Biochemist: The target is a winged helix-turn-helix transcriptional regulator from Streptomycetaceae, possibly just one domain: MRIADDLQRQIESGKIPPGAKLPGELELSEAYRVSAGTVRRAVRELRERGLVATLAAKGTYVVDQAAE

The starting binder is a nanobody, numbered sequentially rather than by an antibody scheme: QVQLVESGGGLVQAGGSLRLSCAASGFEADVWRMEWYRQAPGKEREGRTIASDDGHGTRYADSVKGRFTISRDNAKNTVYLQMNSLKPEDTAVYYCNVLILDSETRLRLYWGQGTQVTVSA

Structure prediction before any mutation:
């Protein structure tokens, strides 16, 4: 199972709403029963896909694309 | 309502310079990231971010590093792209985008309409 793909499905379905803050690394690590390093790699994949952005001192957010 | 308006594009000979502007209005929240993105004519799926400023540093695509500089004038809510040593392969529609954290709860990405840059040999 690929954690980045699972998170992407949750983003696309709206389970994690557009613009909302992702759970932190510890929360995700516990939810998926994986290491923090594995979570960081998954989140980096989501950033490369353009689905999330990480804001210093604020956390990682789902990017909400503003419509015209 | 948030609006981004790009300007400063045009036709320029290879080796020349242009300065693009992106004027932002309609918001009172912090801009967390500013980027310039370009898309060459006929290459819709090959667009890419070429310059980025997230408040902690600037980043550039290898193809523009050393030639392009992103900057901001906070008093005018305007972001700039200084483009020097232009090459024909820089020909593209240039878009700015900004990430805004609205009310500290919702991160939104806004795009401008684009400005055409054409570099002749």
């Amino acid at each position: 199972m690929r954690i980045a793909d699972d998170l992407q499905r949750q983003i696309e379905s709206g389970k994690i709403p557009p613009g909302a803050k992702l759970p932190g690394e510890l929360e995700l690590s516990e939810a998926y029963r994986v290491s923090a390093g594995t979570v960081r790699r998954a989140v980096r994949e989501l950033r490369e896909r353009g689905l999330v952005a990480t804001l210093a001192a604020k956390g990682t957010y789902v990017v909400d694309q503003a419509a015209e | 309502q948030v609006q981004l308006v790009e300007s400063g594009g045009g036709l320029v000979q290879a080796g020349g310079s242009l300065r693009l502007s992106c004027a932002a209005s309609g918001f009172e929240a912090d801009v967390w990231r500013m980027e310039w993105y370009r898309q060459a004519p006929g290459k819709e799926r090959e667009g890419r971010t070429i310059a980025s400023d997230d408040g902690h540093g600037t980043r550039y695509a290898d193809s523009v590093k050393g030639r392009f500089t992103i900057s901001r004038d906070n008093a005018k809510n305007t972001v700039y792209l200084q483009m020097n040593s232009l090459k024909p392969e820089d020909t593209a529609v240039y878009y700015c985008n900004v990430l805004i954290l609205d009310s500290e709860t919702r991160l939104r990405l806004y795009w401008g309409q684009g400005t055409q840059v054409t570099v002749s040999a």

Which site are we discussing?

Structural biologist: Target strand residues A53, T54, L55, K58, Y61 and V62, with loop residues P18, G19 and V63 through A66. Nothing here has been made or assayed, so structures and binding effects alike are predictions. The starting nanobody has no reliable modelled placement.

Biochemist: What happens to predicted affinity with D102Y + E104G?

Structural biologist: It falls. Removing these acidic side chains from CDR3, the third binding loop, leaves the placement uncertain, so contacts offer no explanation.

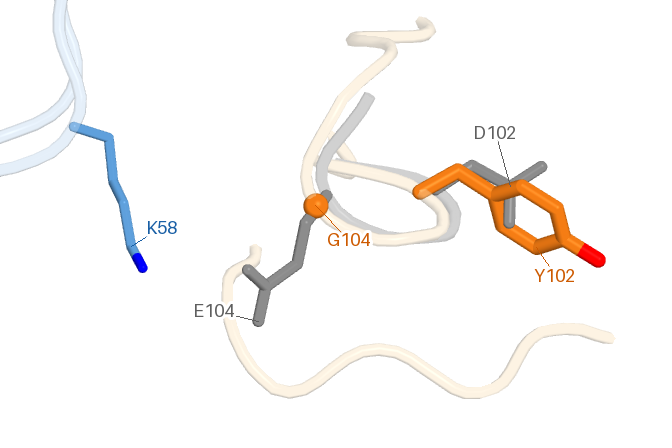
D102Y + E104G near target K58, with old side chains gray, new ones orange and target residues blue. These views use one predicted model apiece and draw its polar contacts as dashes; the text follows the consensus of the predictions, so the two can differ.

Biochemist: Does L101M + T105V retain less predicted affinity than the running best?

Structural biologist: Yes, less. CDR3 gains a flexible methionine and loses a hydroxyl, and still finds no dependable position.

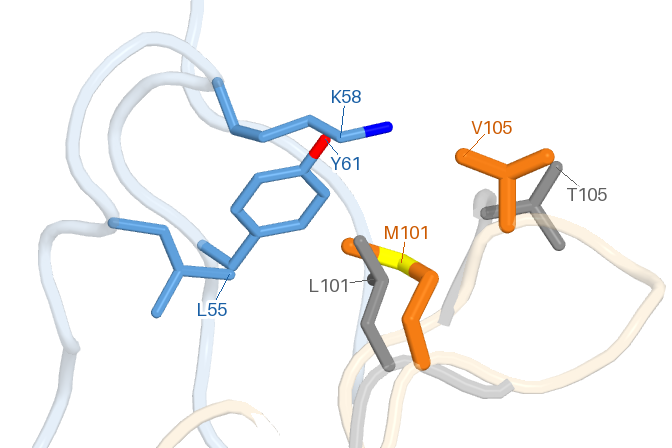
L101M + T105V with target L55, K58 and Y61.

Biochemist: Is L99W + L107N predicted to make the binder stickier?

Structural biologist: No, less sticky. One CDR3 leucine becomes bulky and the other polar, but the docking is too uncertain to interpret.

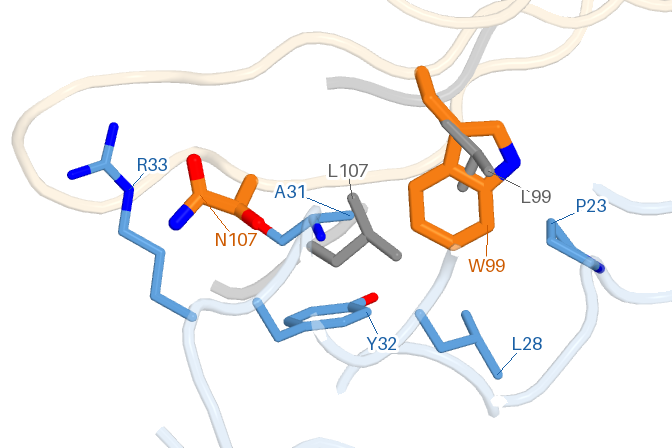
L99W + L107N, old binder overlaid on the new pose, with target P23, L28 and Y32.

Biochemist: How does I50R + T105G change predicted affinity?

Structural biologist: It rises, making this candidate the running best, and a credible pose appears. Binder R50, in CDR2, makes no lasting target contact, while G105 grazes target G19 and Y61. Glycine may let CDR3 bend more easily, but either replacement could be responsible.

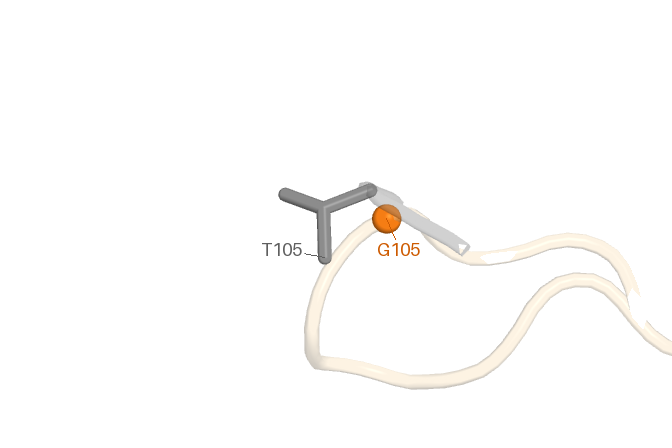
T105G, with no target residue close enough to draw.

Biochemist: Does L99Y + D102Y + R108V hold less predicted affinity?

Structural biologist: No, more, and all are carried forward. Binder L99 lay against target V63, and the larger tyrosine also reaches A53, plausibly covering more nonpolar surface. Binder V108 gives up arginine's salt bridge to target D64 but still packs against D64 and A66; valine also suits an extended backbone. Binder Y102, like the aspartate, has no steady partner. In CDR1, V31 meets target K58 and R33 hydrogen-bonds to the target T54 backbone, while W32 leaves target L55 and K58. The credit is shared.

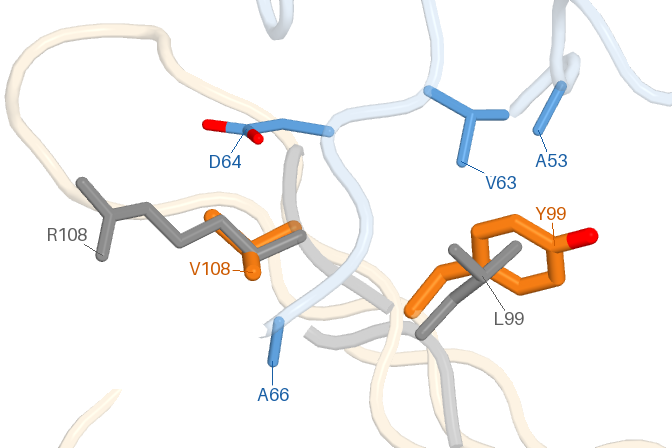
L99Y + R108V with target A53, V63, D64 and A66.

Biochemist: Is I100L + L107F stickier in the model?

Structural biologist: No, far less sticky, and the pose becomes unreliable. Binder I100 has no steady target contact, but L107 rests on target L55 and Y61 and forms backbone hydrogen bonds with G19 and D64. A rigid ring might disturb that arrangement.

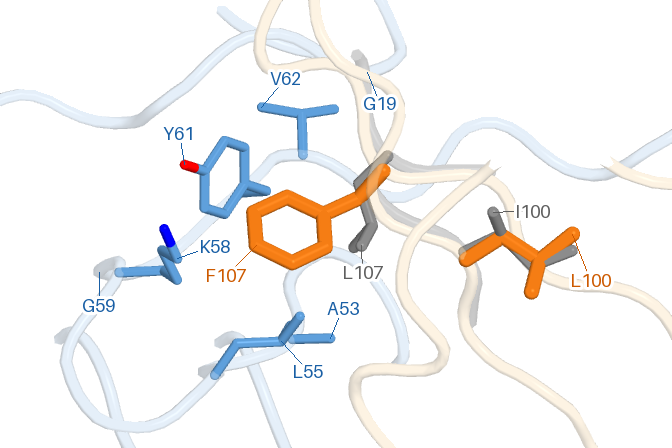
I100L + L107F, overlaid on the earlier pose, with target G19, L55 and Y61.

Biochemist: Describe the predicted effect of L101G + G105T.

Structural biologist: Affinity holds about steady, and the running best stays. Glycine loses binder L101's packing on target K58 and Y61, but binder W32 picks up both, perhaps compensating. Binder T105 brushes target A20 and K21 as well as G19 and Y61, while binder R106 loses its salt bridge to target D64.

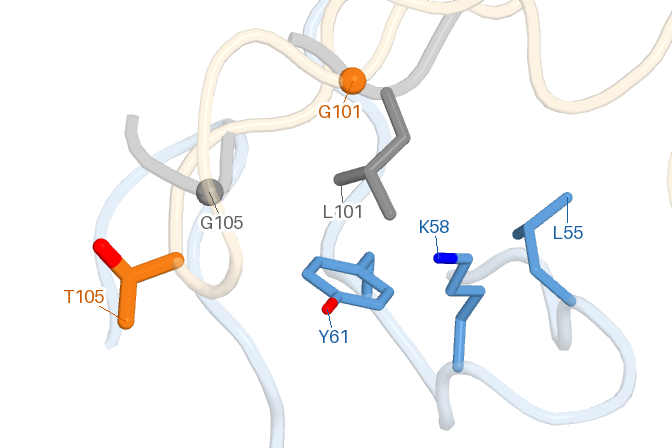
L101G + G105T with target L55, K58 and Y61.

Biochemist: Does Y99M + G105I retain less predicted affinity?

Structural biologist: Yes, less. Binder M99 still touches target A53 and V63, though perhaps less snugly than a flat ring, and I105 only skims the surface. Binder W32 returns to target L55 and K58, while the V31 contact and R33 hydrogen bond disappear. The cause is unclear.

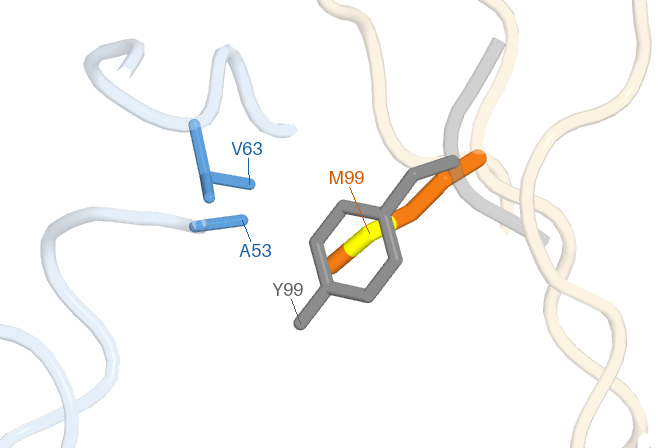
Y99M with target A53 and V63.

Biochemist: Should L101I + Y110F be stickier?

Structural biologist: No, it is predicted to be less sticky. Binder I101 keeps target Y61 but trades K58 for L55, and F110 touches target A66 as tyrosine did. Binder W32 gains target A53 and L55, Y99 loses A53, and the V31 and R33 contacts go. Isoleucine's branching or the missing hydroxyl could matter.

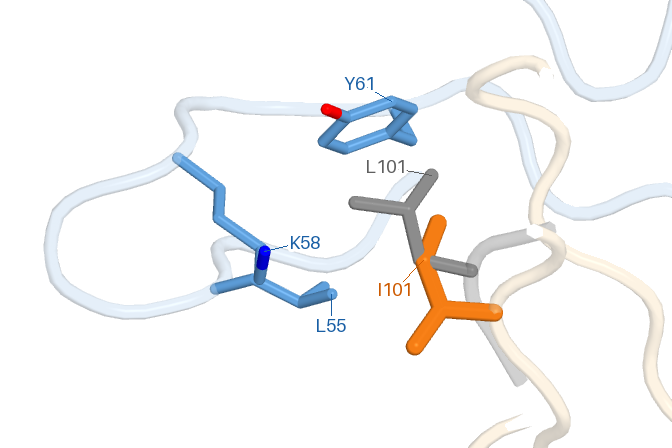
L101I with target L55, K58 and Y61.

Biochemist: What does Y99R + G105P do to predicted affinity?

Structural biologist: It falls sharply, with no trustworthy pose. Arginine brings charge to the position facing nonpolar target A53 and V63, and proline constrains a flexible spot in CDR3. Either could be costly.

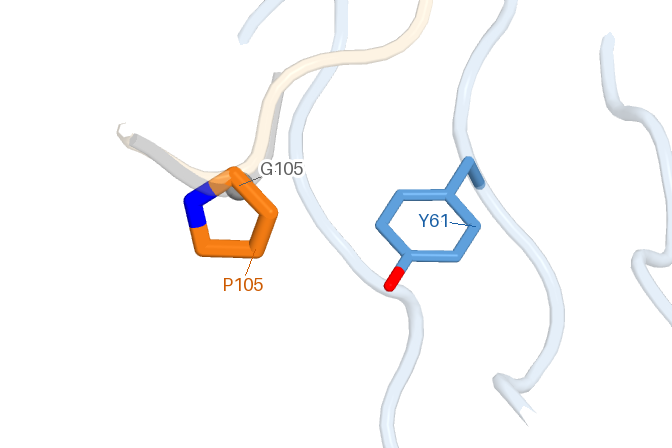
G105P with target Y61.

Biochemist: Does L107F + V108I keep less predicted affinity?

Structural biologist: Yes, less, and the pose shifts. Binder F107 adds target A53 and V63 to its packing partners but loses the backbone bond to G19. Binder I108 keeps valine's contacts. New polar contacts form elsewhere, including binder E104 to target Y61, yet touching more residues apparently does not make up for the altered fit.

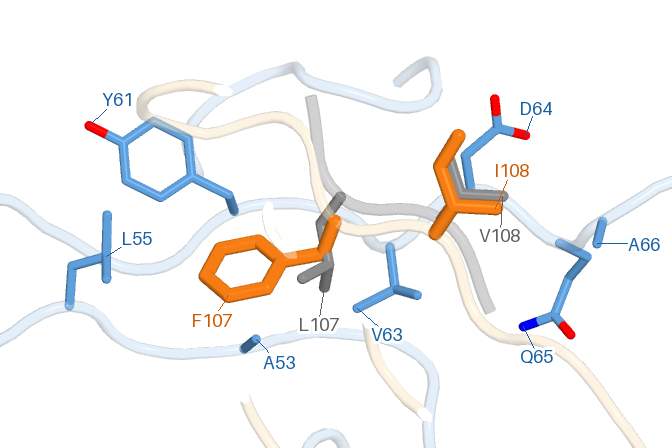
L107F + V108I, old binder overlaid on the new pose, with target L55, Y61, D64 and A66.

Biochemist: Is T49A + I100L predicted to be stickier?

Structural biologist: Yes, stickier, and it becomes the running best. Neither framework position 49 nor CDR3 position 100 steadily touches the target, before or after, so the effect is probably indirect. Binder W32 settles on target A53 and L55, while Y99 leaves A53 and the V31 and R33 contacts lapse. Since I100L is tolerated here, L107F looks the likelier problem in their earlier pairing.

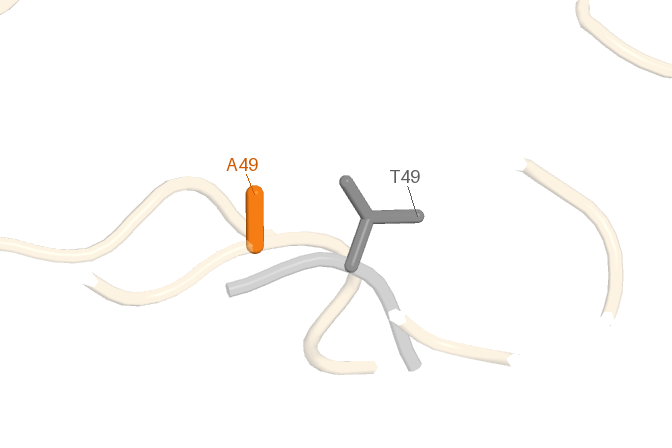
T49A, old binder overlaid on the new pose, with no target residue close enough to draw.

Biochemist: How does predicted affinity respond to L101M + L107Y + L109K?

Structural biologist: It drops steeply, and the placement becomes uncertain. All these leucines sit in the interface: binder L101 on target L55, K58 and Y61, L107 beside it, and L109 on target V63 and Q65, with backbone bonds to D64 and A66. Bulk at 107 or charge at 109 may spoil that fit.

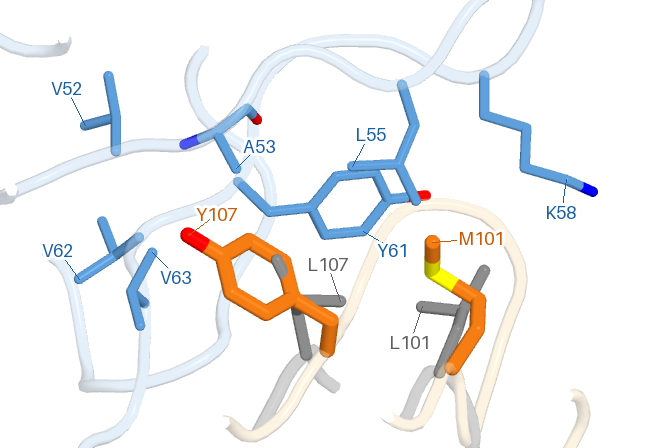
L101M + L107Y, overlaid on the earlier pose, with target L55, K58 and Y61.

Biochemist: Does L107F + L109I retain less predicted affinity?

Structural biologist: Yes, far less. Binder I109 keeps leucine's contacts, but F107 again spreads onto target A53 and V63 and loses the G19 bond. The pose shifts, and binder L101 leaves target K58 and Y61. A new salt bridge from binder E104 to target K58 evidently cannot compensate.

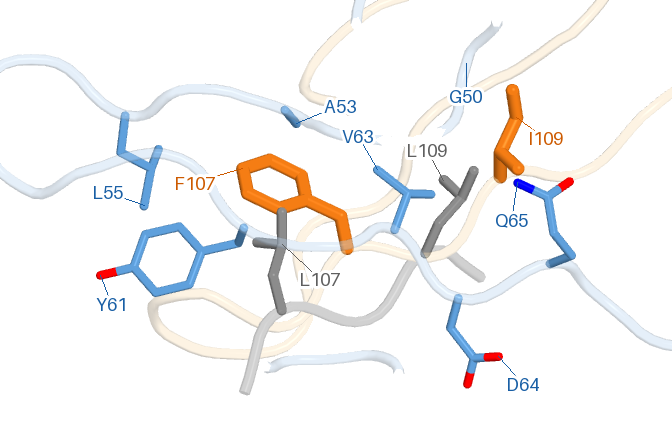
L107F + L109I with target A53, L55, Y61, V63 and Q65.

Biochemist: Does Y99L + V108T make the modelled binder stickier?

Structural biologist: No, much less sticky, with no reliable docking. Leucine removes the ring against target V63, and threonine puts a hydroxyl where valine packs against target D64 and A66. Both may weaken nonpolar packing.

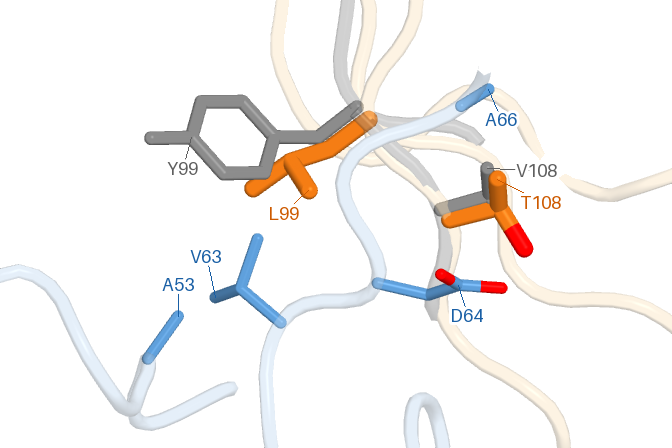
Y99L + V108T with target A53, V63, D64 and A66.

Biochemist: Describe the change in predicted affinity from R48V + S103P.

Structural biologist: It rises, and both join the running best. Neither position holds a target contact in either version, so contacts do not explain it. Valine might suit the framework better, or proline might steady CDR3.

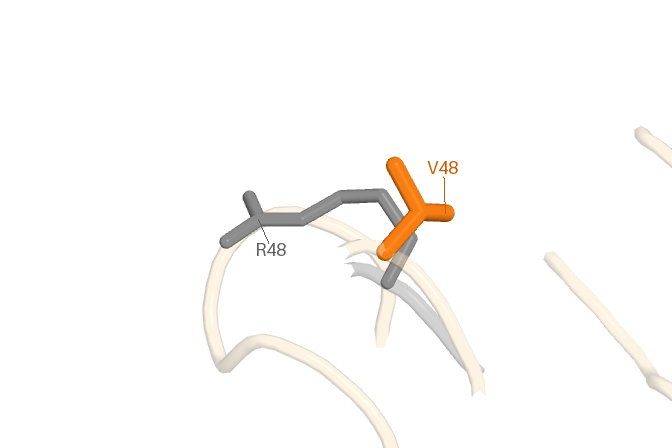
R48V, with no target residue close enough to draw.

Biochemist: Does A51I + L107F + V108I hold less predicted affinity?

Structural biologist: Yes, far less, and the pose is no longer dependable. Binder A51, in CDR2, has no steady target contact, so isoleucine might crowd the nanobody itself. The other replacements enlarge the side chains facing target L55, Y61, D64 and A66, and have already fared poorly together.

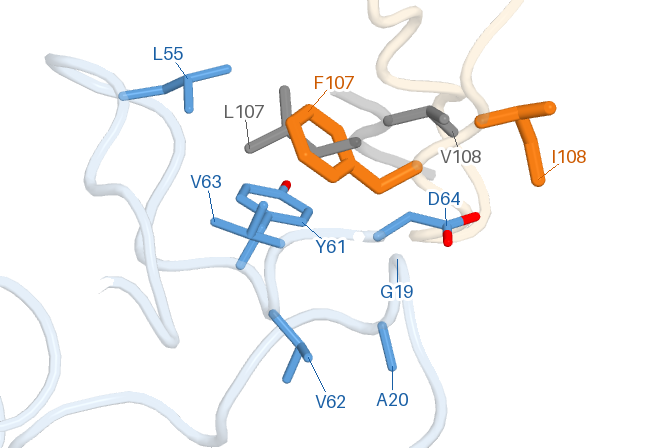
L107F + V108I with target G19, L55, Y61 and D64.

Biochemist: Is L107I + Y110L expected to be stickier?

Structural biologist: No, far less sticky, with no clear placement. Isoleucine branches nearer the backbone, which may alter the fit against target L55 and Y61, while leucine removes the ring on target A66.

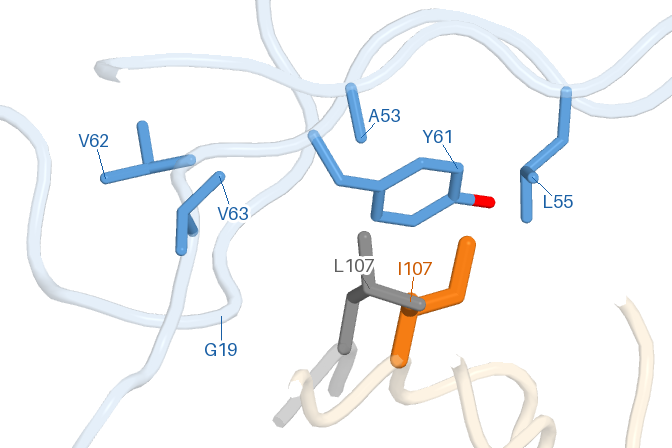
L107I with target G19, L55 and Y61.

Biochemist: What happens to predicted affinity with V108L + Y110E?

Structural biologist: It falls a long way, and the docking is again unreliable. Leucine reshapes the contact with target D64 and A66. Glutamate replaces the ring on A66 with a negative charge, possibly unwelcome so near target D64.

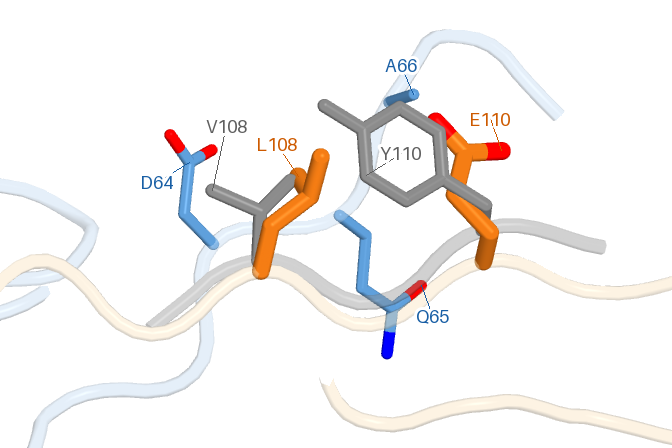
V108L + Y110E with target D64, Q65 and A66.

Biochemist: Which design is best overall?

Structural biologist: The one carrying R48V + T49A + I50R + L99Y + I100L + D102Y + S103P + T105G + R108V. Its predicted binding is far better than the start's, with moderate confidence in the interface: QVQLVESGGGLVQAGGSLRLSCAASGFEADVWRMEWYRQAPGKEREGVARASDDGHGTRYADSVKGRFTISRDNAKNTVYLQMNSLKPEDTAVYYCNVYLLYPEGRLVLYWGQGTQVTVSA

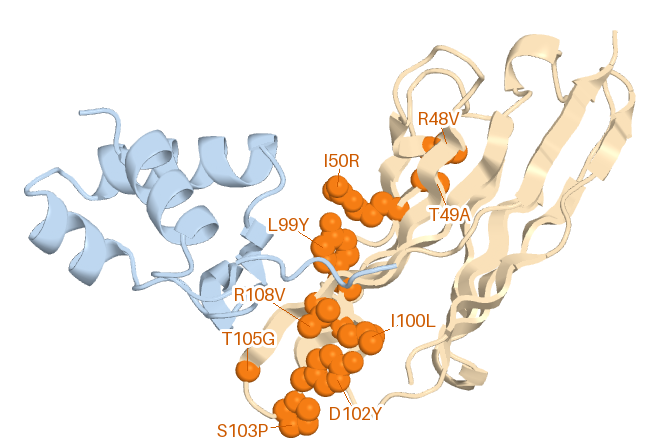
The final complex, target pale blue and binder pale orange, with side chains that differ from the start as orange spheres.

Biochemist: What does this target want from a binder?

Structural biologist: The predictions favor a CDR3 lying like a strand along the target, with the backbone of binder L107 bonded to target G19 and D64, and that of L109 to D64 and A66. They favor leucines at both positions, packing on target L55 and Y61 and on V63 and Q65 respectively, and a compact, nonpolar valine at 108 between them.

Around that core, aromatic side chains serve well in the models: binder W32 on target A53 and L55, Y99 on V63, and Y110 on A66. Binder L101 covers target L55, K58 and Y61, and R106 pairs with D64, though a candidate lacking those contacts holds level. Positions away from the interface are worth varying too.

The predictions argue against replacing L107, especially with a ring, against polar or larger residues at 108, and against charge at 99, 109 or 110. Every candidate combines replacements, so these preferences remain inferences.